# Side-chain swaps in a nanobody against an AAA domain-containing protein

Target, from an AAA domain-containing protein of a candidate division Zixibacteria bacterium: MQIIALINQKGGVGKTTCAINIGAGLNGLGKRVLLIDLDPQAHLTYSLGIPAHELNNTVYELLKGTVTLKEIIIERNGLSLVPSSLNLSGAE

Starting nanobody, numbered sequentially along the chain: QVQLVESGGGVVQAGGSLRLSCAASGSSDTILLMAWYRQAPGNVRRLVAAIEVGNGIPNYEDSVRGRFTISRDNAENTVSLQMNSLKPEDTAIYYCNVIWDDPDDDDFKWSWGQGTQVTVSS

Predicted starting complex, target first:
């Protein structure tokens, strides 16, 4: 089984929709897909129905080294997601 | 277990160039993504550039687009970052990162290098 990682670094409606649709299409072909949301506005995370503002652990904590990937990955709609944090915009 | 060795950091004048290199070793596991992050003091690590291994697509932070180029040597599991037109704000510790699949655990794994300092003087 092939595994594919896709990064979402900036969200616009078109880019977020493409990432979700490409991920779902690849998942339907039997591939395991990891989506990584690095958008400080968390557009991909919200588009998958995950309320980023309510998460305790996100990619922000992962980048700080306080959690592991296993601890933060969320399974939604057949896809694995590393969810984003609104804290990324404040960590400047 | 994947071990990462970074090289190529140093001190350079503004407008200069450096090439960072990162070699991944110690694993036969599938690498999914290779990336460079950087960390200025008091901040979290931020993505600089990444390359999606399965499709070869590079991703860049806006402030480095057009100046930095990420590339991968498929045969050697090595990722490089060519940094041109360097600016003082590029000063940071640069970290190599890989995401890889451990087929025994059915888990995604996240590995970091030890970091290499890049200092750009004005």
């Amino acid at each position: 089984m092939q595994i594919i990682a896709l990064i979402n670094q900036k969200g616009g409606v078109g880019k977020t929709t493409c990432a979700i649709n490409i991920g779902a299409g690849l998942n339907g072909l039997g591939k395991r897909v990891l989506l990584i949301d690095l958008d400080p506005q968390a557009h991909l995370t919200y588009s998958l129905g995950i309320p980023a503002h309510e998460l305790n652990n996100t990619v922000y904590e992962l980048l700080k080294g306080t959690v592991t990937l296993k601890e933060i990955i969320i399974e939604r709609n057949g896809l694995s997601l590393v969810p984003s944090s609104l804290n990324l915009s404040g960590a400047e | 277990q994947v071990q990462l060795v970074e090289s190529g950091g140093g001190v350079v004048q503004a407008g200069g160039s450096l090439r960072l290199s990162c070699a991944a070793s110690g694993s036969s596991d599938t690498i999914l993504l290779m990336a460079w992050y950087r960390q200025a003091p008091g901040n979290v690590r931020r993505l600089v550039a990444a390359i999606e291994v399965g499709n070869g697509i590079p991703n860049y932070e806006d402030s480095v687009r057009g100046r930095f180029t990420i590339s991968r040597d498929n045969a050697e599991n090595t990722v490089s970052l060519q940094m041109n037109s360097l600016k003082p704000e590029d000063t940071a510790i640069y970290y190599c990162n890989v995401i890889w699949d451990d087929p025994d655990d059915d888990d995604f794994k996240w590995s970091w290098g030890q970091g290499t300092q890049v200092t750009v003087s004005s």

All structures and binding effects here were computed, and none were measured.

## Round 1: Leu32Arg and Asp106Glu

The binder received arginine in place of Leu32 (CDR1) and glutamate in place of Asp106 (CDR3). The leucine had rested on target Ile3, while the aspartate made a salt bridge and backbone hydrogen bond with target Arg32.

With both swaps in, predicted affinity fell. No reliable pose emerged, though a charge beside greasy Ile3 was one plausible cost.

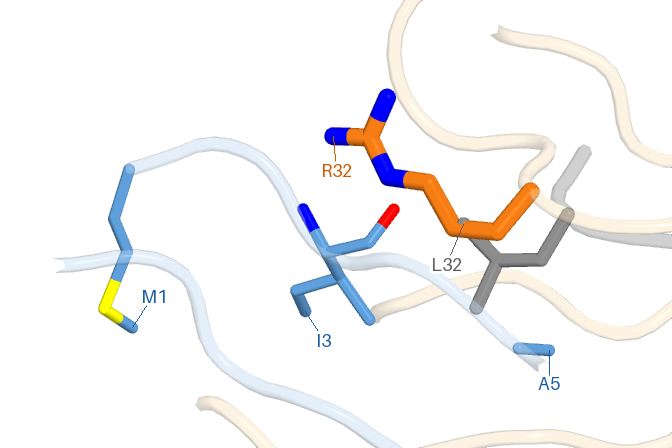
Leu32Arg near target Met1, Ile3 and Ala5, with the old side chain gray, the new one orange and target residues blue. Dashes in these pictures mark polar contacts in a single prediction; only those that persist from model to model count as bonds in the text.

## Round 2: Glu52Ile and Trp110Asp

Isoleucine went in place of binder Glu52 (CDR2), which touched target Leu6 and hydrogen-bonded to the Ile7 backbone. Aspartate went in place of Trp110 (CDR3), which lay against the target's helical Leu62 and Leu69.

Per the modelling, the pair appeared to compromise binding. The complex was too uncertain to assign blame, but isoleucine's side chain could not have kept that hydrogen bond.

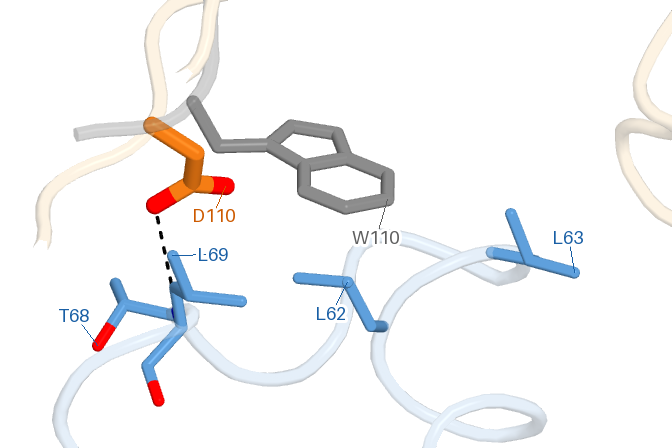
Trp110Asp beside target Leu62, Leu63 and Leu69.

## Round 3: Leu33Asn and Glu52Ile

This binder had asparagine in place of Leu33, a CDR1 contact for target Ala5 and Ile7, and again isoleucine in place of the hydrogen-bonding Glu52.

Computationally, it bound unfavorably compared with the parent sequence and found no convincing pose. The swaps may have mismatched the target strand twice, putting an amide against hydrocarbon and hydrocarbon against polar backbone.

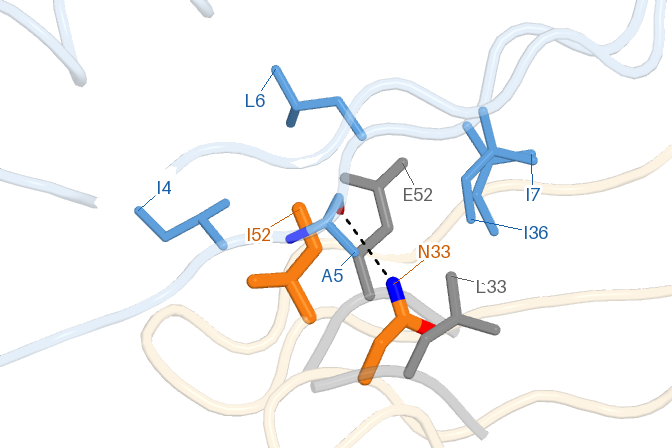
Glu52Ile and Leu33Asn along target Ala5, Leu6 and Ile7.

## Round 4: Lys109Gly

Glycine went in place of binder Lys109, a CDR3 residue that only grazed target Leu69.

The variant was predicted to roughly match the parent sequence, which stayed. Glycine grazed the same leucine, suggesting that the lysine side chain had contributed little.

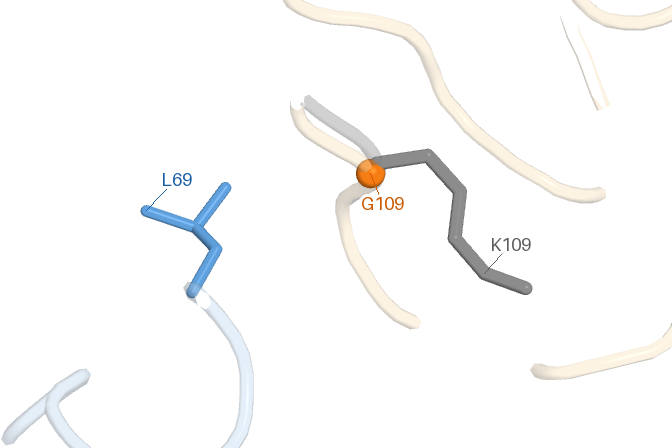
Lys109Gly next to target Leu69.

## Round 5: Glu52Ala and Pro58Lys

The binder's CDR2 took alanine in place of Glu52, the partner of target Leu6 and Ile7, and lysine in place of Pro58, which had no consistent contact.

Following these swaps, the modelled complex was less stable, with no trustworthy pose. Alanine could not supply glutamate's hydrogen bond, although losing the proline might also have loosened the loop.

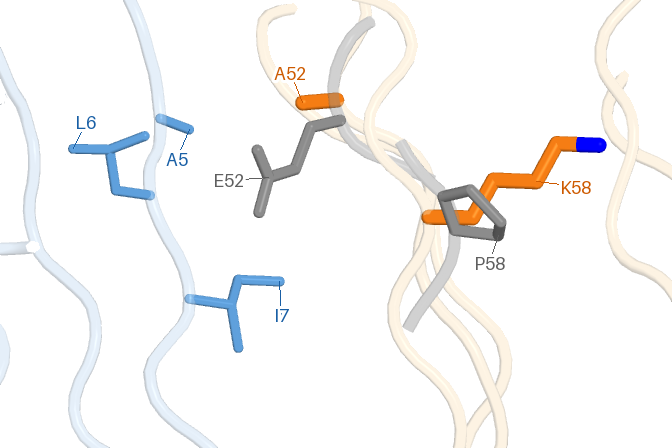
Glu52Ala and Pro58Lys with target Ala5, Leu6 and Ile7.

## Round 6: Leu33Tyr and Phe108Asn

Tyrosine went in place of binder Leu33, beside target Ala5 and Ile7, and asparagine in place of Phe108. That CDR3 ring had nestled among target Ile3, Arg32, Leu34 and Ile73.

With these in the binder, computed affinity dropped and the pose became uncertain. Asparagine probably covered the largely hydrophobic patch poorly, and tyrosine may have crowded its own site.

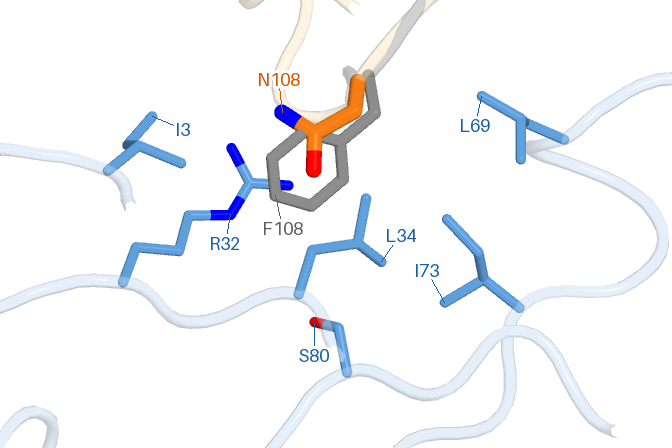
Phe108Asn, overlaid on the earlier pose, among target Ile3, Arg32, Leu34 and Ile73.

## Round 7: Asp106Glu and Phe108Asp

The binder got glutamate in place of Asp106 and aspartate in place of Phe108, both neighbors of target Arg32.

In the prediction, this appeared to weaken binding. No dependable pose was found, but burying a carboxylate against target Ile3 and Leu34 would likely have been costly.

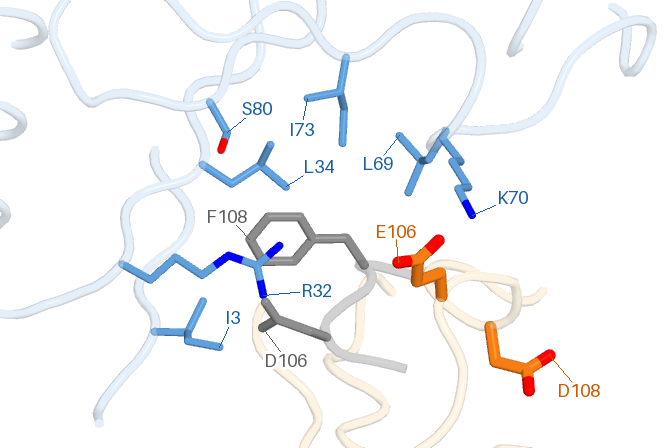
Phe108Asp and Asp106Glu, overlaid on the earlier pose, near target Ile3, Arg32 and Leu34.

## Round 8: Phe108Glu

The only swap was glutamate in place of binder Phe108, the ring on the target's Ile3 and Leu34 patch.

Computationally, this binder compared unfavorably with the parent sequence and lacked a credible pose. The lone swap isolated position 108, where nonpolar bulk apparently mattered more than a possible charge pair with target Arg32.

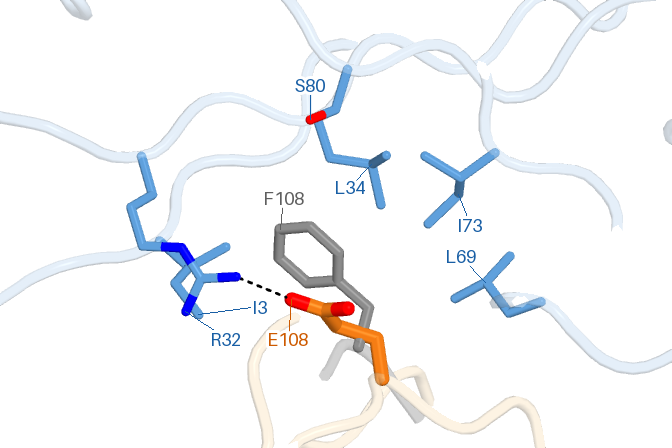
Phe108Glu among target Ile3, Arg32, Leu34 and Ile73.

## Round 9: Asn55Arg and Phe108Gln

Arginine went in place of binder Asn55 (CDR2), which brushed target Leu6, and glutamine in place of Phe108 on the hydrophobic patch.

The parent sequence remained the better predicted binder, and the variant could not be placed reliably. Even an uncharged polar residue seemed a poor substitute for the ring, though the arginine's share was unknown.

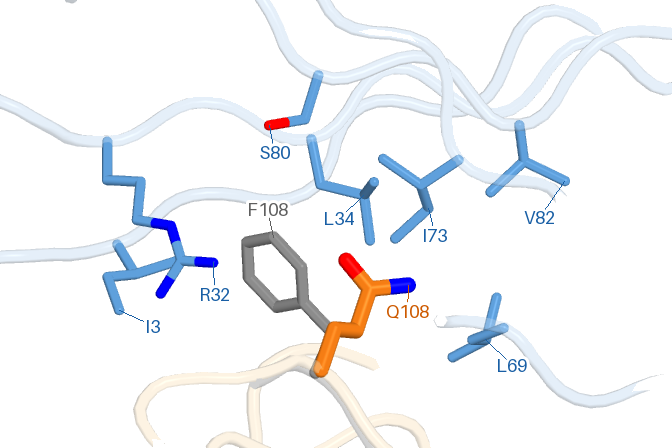
Phe108Gln, overlaid on the earlier pose, near target Ile3, Leu34 and Ile73.

## Round 10: Thr30Asn and Lys109Ser

The binder took asparagine in place of Thr30, a CDR1 residue without lasting contacts, and serine in place of Lys109, at the fringe of target Leu69.

Afterward, the computed complex was about equally stable, and the parent sequence was kept. Contacts were unchanged, as suited two peripheral positions.

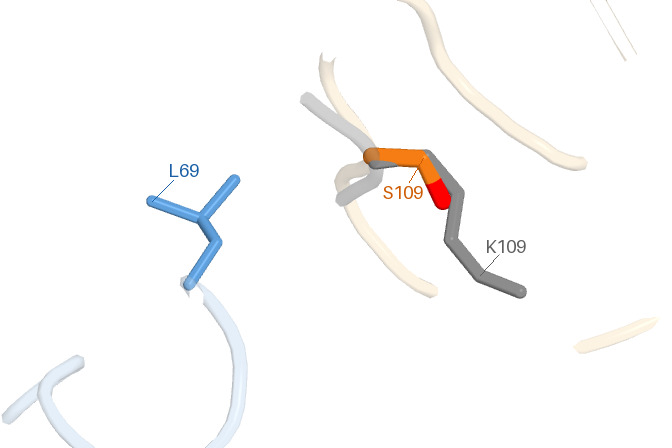
Lys109Ser next to target Leu69.

## Round 11: Asp101Trp

Tryptophan went in place of binder Asp101, a CDR3 residue leaning on target Ile3.

With this swap, predicted affinity rose sharply, and the variant became the parent sequence. Tryptophan reached both Ile3 and Arg32 of the target, and a broad ring plausibly suited them because it can cover hydrocarbon and stack against arginine. The gain came despite binder Asp106 and Asp107 losing their respective salt bridges to target Arg32 and Lys70.

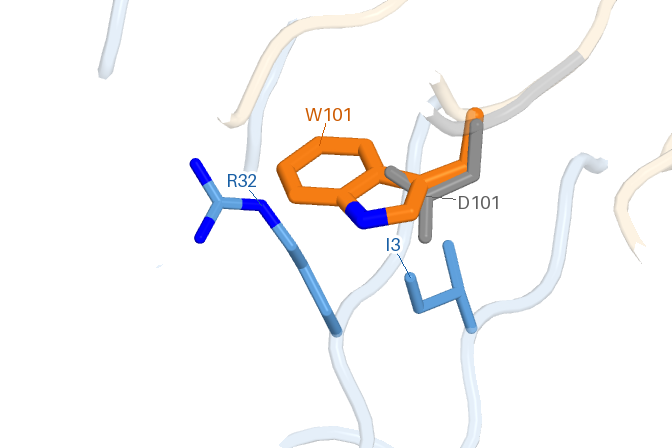
Asp101Trp against target Ile3 and Arg32.

## Round 12: Asp105Glu and Trp110Asp

The binder received glutamate in place of Asp105 (CDR3), which had no stable contact, and aspartate in place of Trp110, now touching target Leu62, Leu63 and Leu69.

Per the modelling, the pair appeared to boost binding, and both were carried forward. Asp110 touched target Leu69 and hydrogen-bonded to its backbone, while Glu105 still had no steady partner. Binder Asp107 regained its bridge to target Lys70, and binder Arg65 no longer sat near the like-charged target Lys15.

These polar changes may have outweighed the lost leucine packing, though neither swap was tested alone. Aspartate 110 had also appeared in round 2, so the setback there may have come from Ile52 or from the different background.

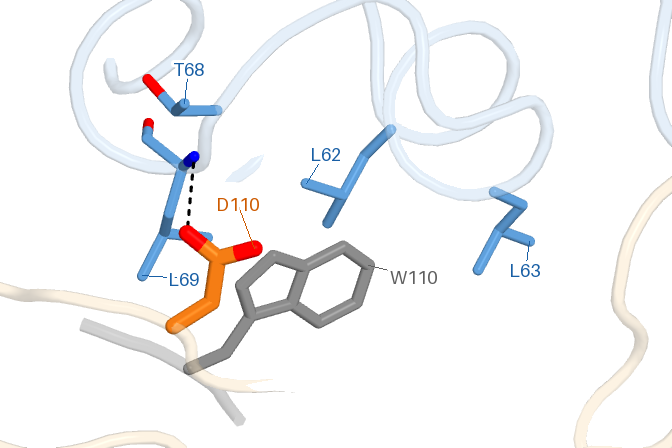
Trp110Asp near target Leu62, Leu63, Thr68 and Leu69.

## Round 13: Leu33Val and Asp107Thr

Valine went in place of binder Leu33, on target Ile7, and threonine in place of Asp107, the CDR3 residue salt-bridged to target Lys70.

Computationally, this binder compared favorably with the parent sequence and replaced it. Both new residues kept their neighbors, but position 107 lost its bridge and binder Ile99 left target Ile36. Binder Glu105 paired with Lys70 in this design, perhaps compensating, but the contacts did not clearly explain the gain.

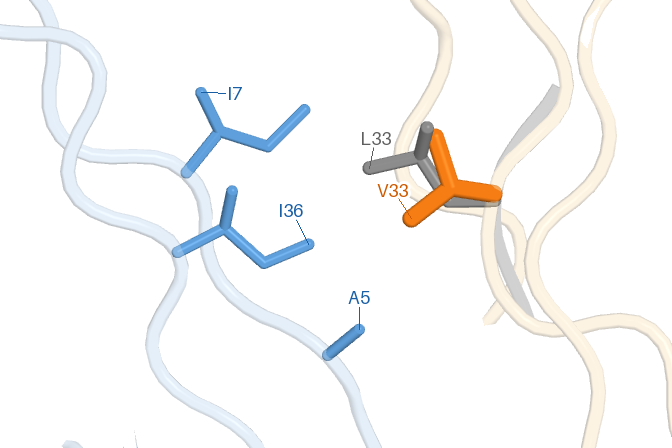
Leu33Val near target Ala5, Ile7 and Ile36.

## Round 14: Glu52Ile and Trp101Asp

The binder took isoleucine in place of Glu52, on target Leu6 and Ile7, and aspartate in place of Trp101, on target Ile3 and Arg32.

The parent sequence was predicted to be the better binder by far. Ile52 lost the hydrogen bond and merely skimmed target Ala5, and binder Val33 slipped off target Ile7. Asp101 kept touching Ile3 and salt-bridged to Arg32, but judging from round 11, that was probably a poor trade for the ring.

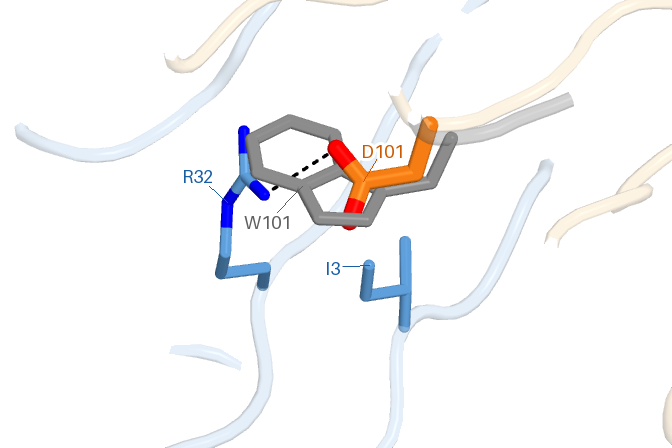
Trp101Asp beside target Ile3 and Arg32.

## Round 15: Phe108Tyr and Asp110Tyr

Tyrosine went in place of both binder Phe108, whose patch now included target Ser80, and Asp110, hydrogen-bonded to target Leu69.

Following these swaps, the modelled complex was much less stable. Tyr108 touched target Leu69 but lost Arg32 and Ser80, while Tyr110 traded the hydrogen bond for packing on target Leu62, Leu63 and Leu69. Binder Glu105 and Thr107 both let go of target Lys70, suggesting that the added bulk had shifted CDR3.

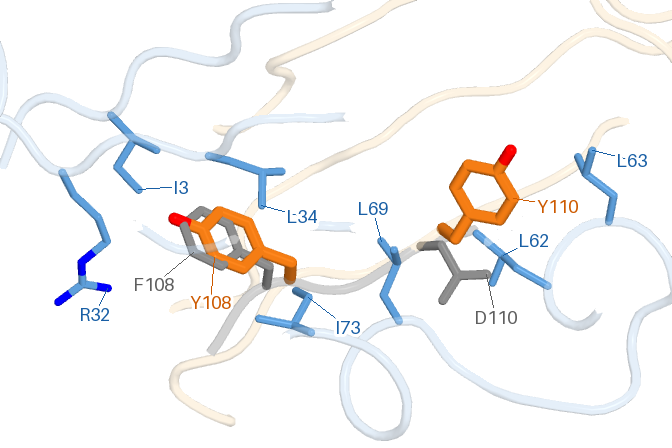
Phe108Tyr and Asp110Tyr with target Ile3, Leu34, Leu62 and Leu69.

## Round 16: Ile99Phe and Asp106Pro

The binder's CDR3 got phenylalanine in place of Ile99, which lay on target Leu69, and proline in place of Asp106, now only glancing off target Arg32.

With both in, computed affinity fell steeply and no pose was reliable. Crowding by the ring or proline's backbone constraint could have distorted the loop.

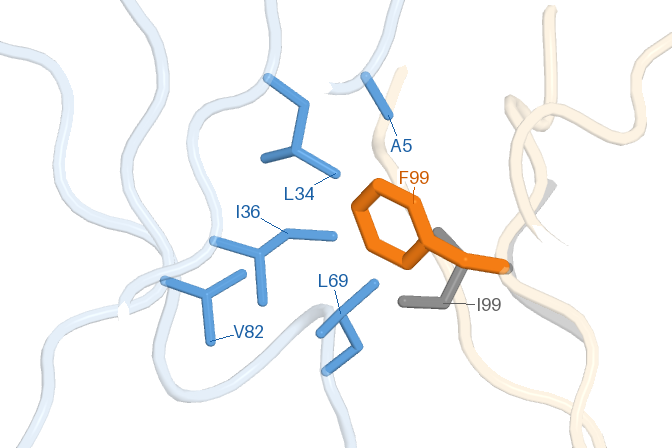
Ile99Phe, overlaid on the earlier pose, near target Leu34, Ile36 and Leu69.

## Round 17: Val33Tyr and Asp110Asn

Tyrosine went in place of binder Val33, against target Ile7, and asparagine in place of Asp110, bonded to the target's Leu69 backbone.

In the prediction, these appeared to compromise binding severely. Both kept their packing partners, but Asn110 lacked the hydrogen bond. Binder Ile99 gained target Leu34, while binder Glu52 and Asn59 lost target Leu6 and Ile7 respectively. Tyrosine may have pushed CDR2 aside, and the amide may have been a weaker acceptor than aspartate.

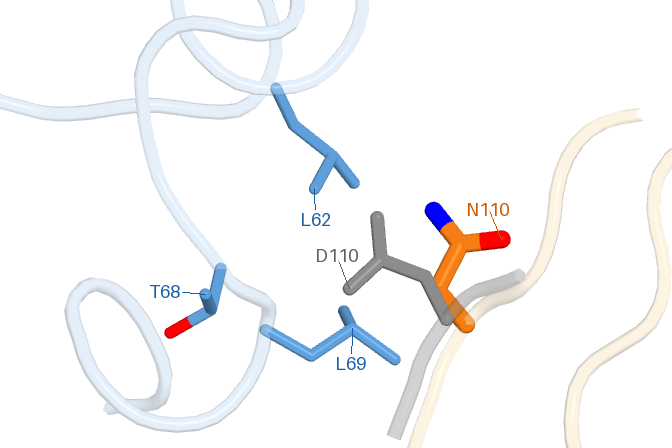
Asp110Asn near target Leu62, Thr68 and Leu69.

## Round 18: Thr107Asn and Phe108Gly

The binder took asparagine in place of Thr107, against target Lys70, and glycine in place of Phe108, on the patch around target Leu34.

Computationally, it bound far worse than the parent sequence, with no convincing pose. Glycine presumably left the patch bare, though asparagine's effect was not separated.

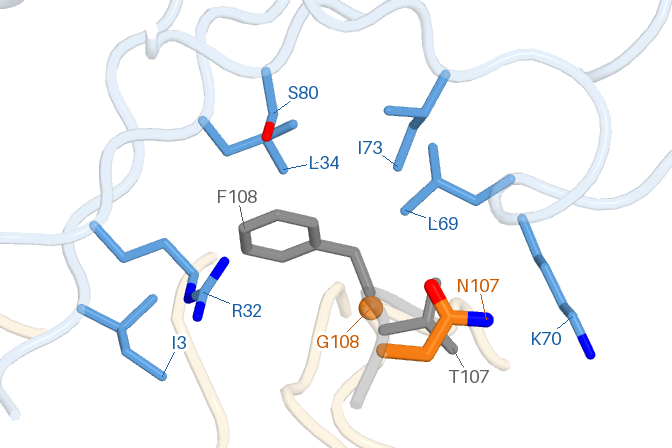
Phe108Gly and Thr107Asn, overlaid on the earlier pose, near target Ile3, Leu34 and Lys70.

## The resulting design

The best design came from round 13 and carried Val33, Trp101, Glu105, Thr107 and Asp110. Its interface was confidently modelled, and it was predicted to bind far better than the starting nanobody.

Final sequence: QVQLVESGGGVVQAGGSLRLSCAASGSSDTILVMAWYRQAPGNVRRLVAAIEVGNGIPNYEDSVRGRFTISRDNAENTVSLQMNSLKPEDTAIYYCNVIWWDPDEDTFKDSWGQGTQVTVSS

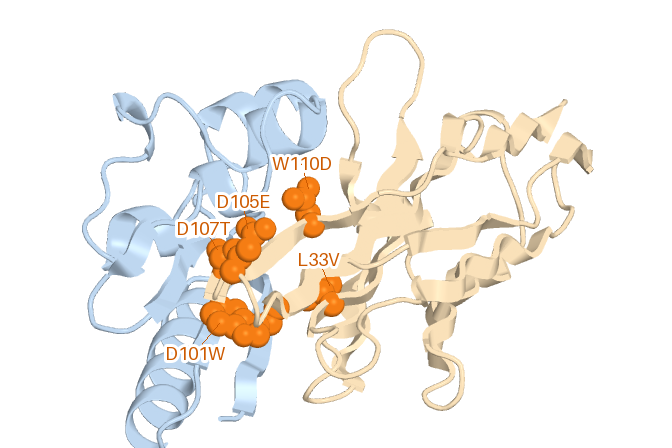
The whole final complex, target pale blue and binder pale orange, with side chains that differ from the start as orange spheres.

## What this target wants

The predictions favored two aromatic binder residues, Trp101 and Phe108, over the target's strand surface around Ile3, Arg32 and Leu34. These had the clearest single-swap support. Acids did worse at both positions, as did every variant that replaced Phe108.

Evidence from paired swaps was less direct. It favored a compact hydrophobe at binder position 33 against target Ile7, with Glu52 and Asp110 hydrogen-bonding to the target backbone at Ile7 and Leu69. Binder Glu105 and Thr107 flanked target Lys70. Framework residues Tyr37, Arg45 and Trp112 covered target Leu63 but were never varied, while binder positions 30 and 109 looked tolerant.

The models argued against polar replacements for the two rings and, more tentatively, against tyrosine at 33 or losing either of those backbone hydrogen bonds. Individual salt bridges appeared more expendable than aromatic packing.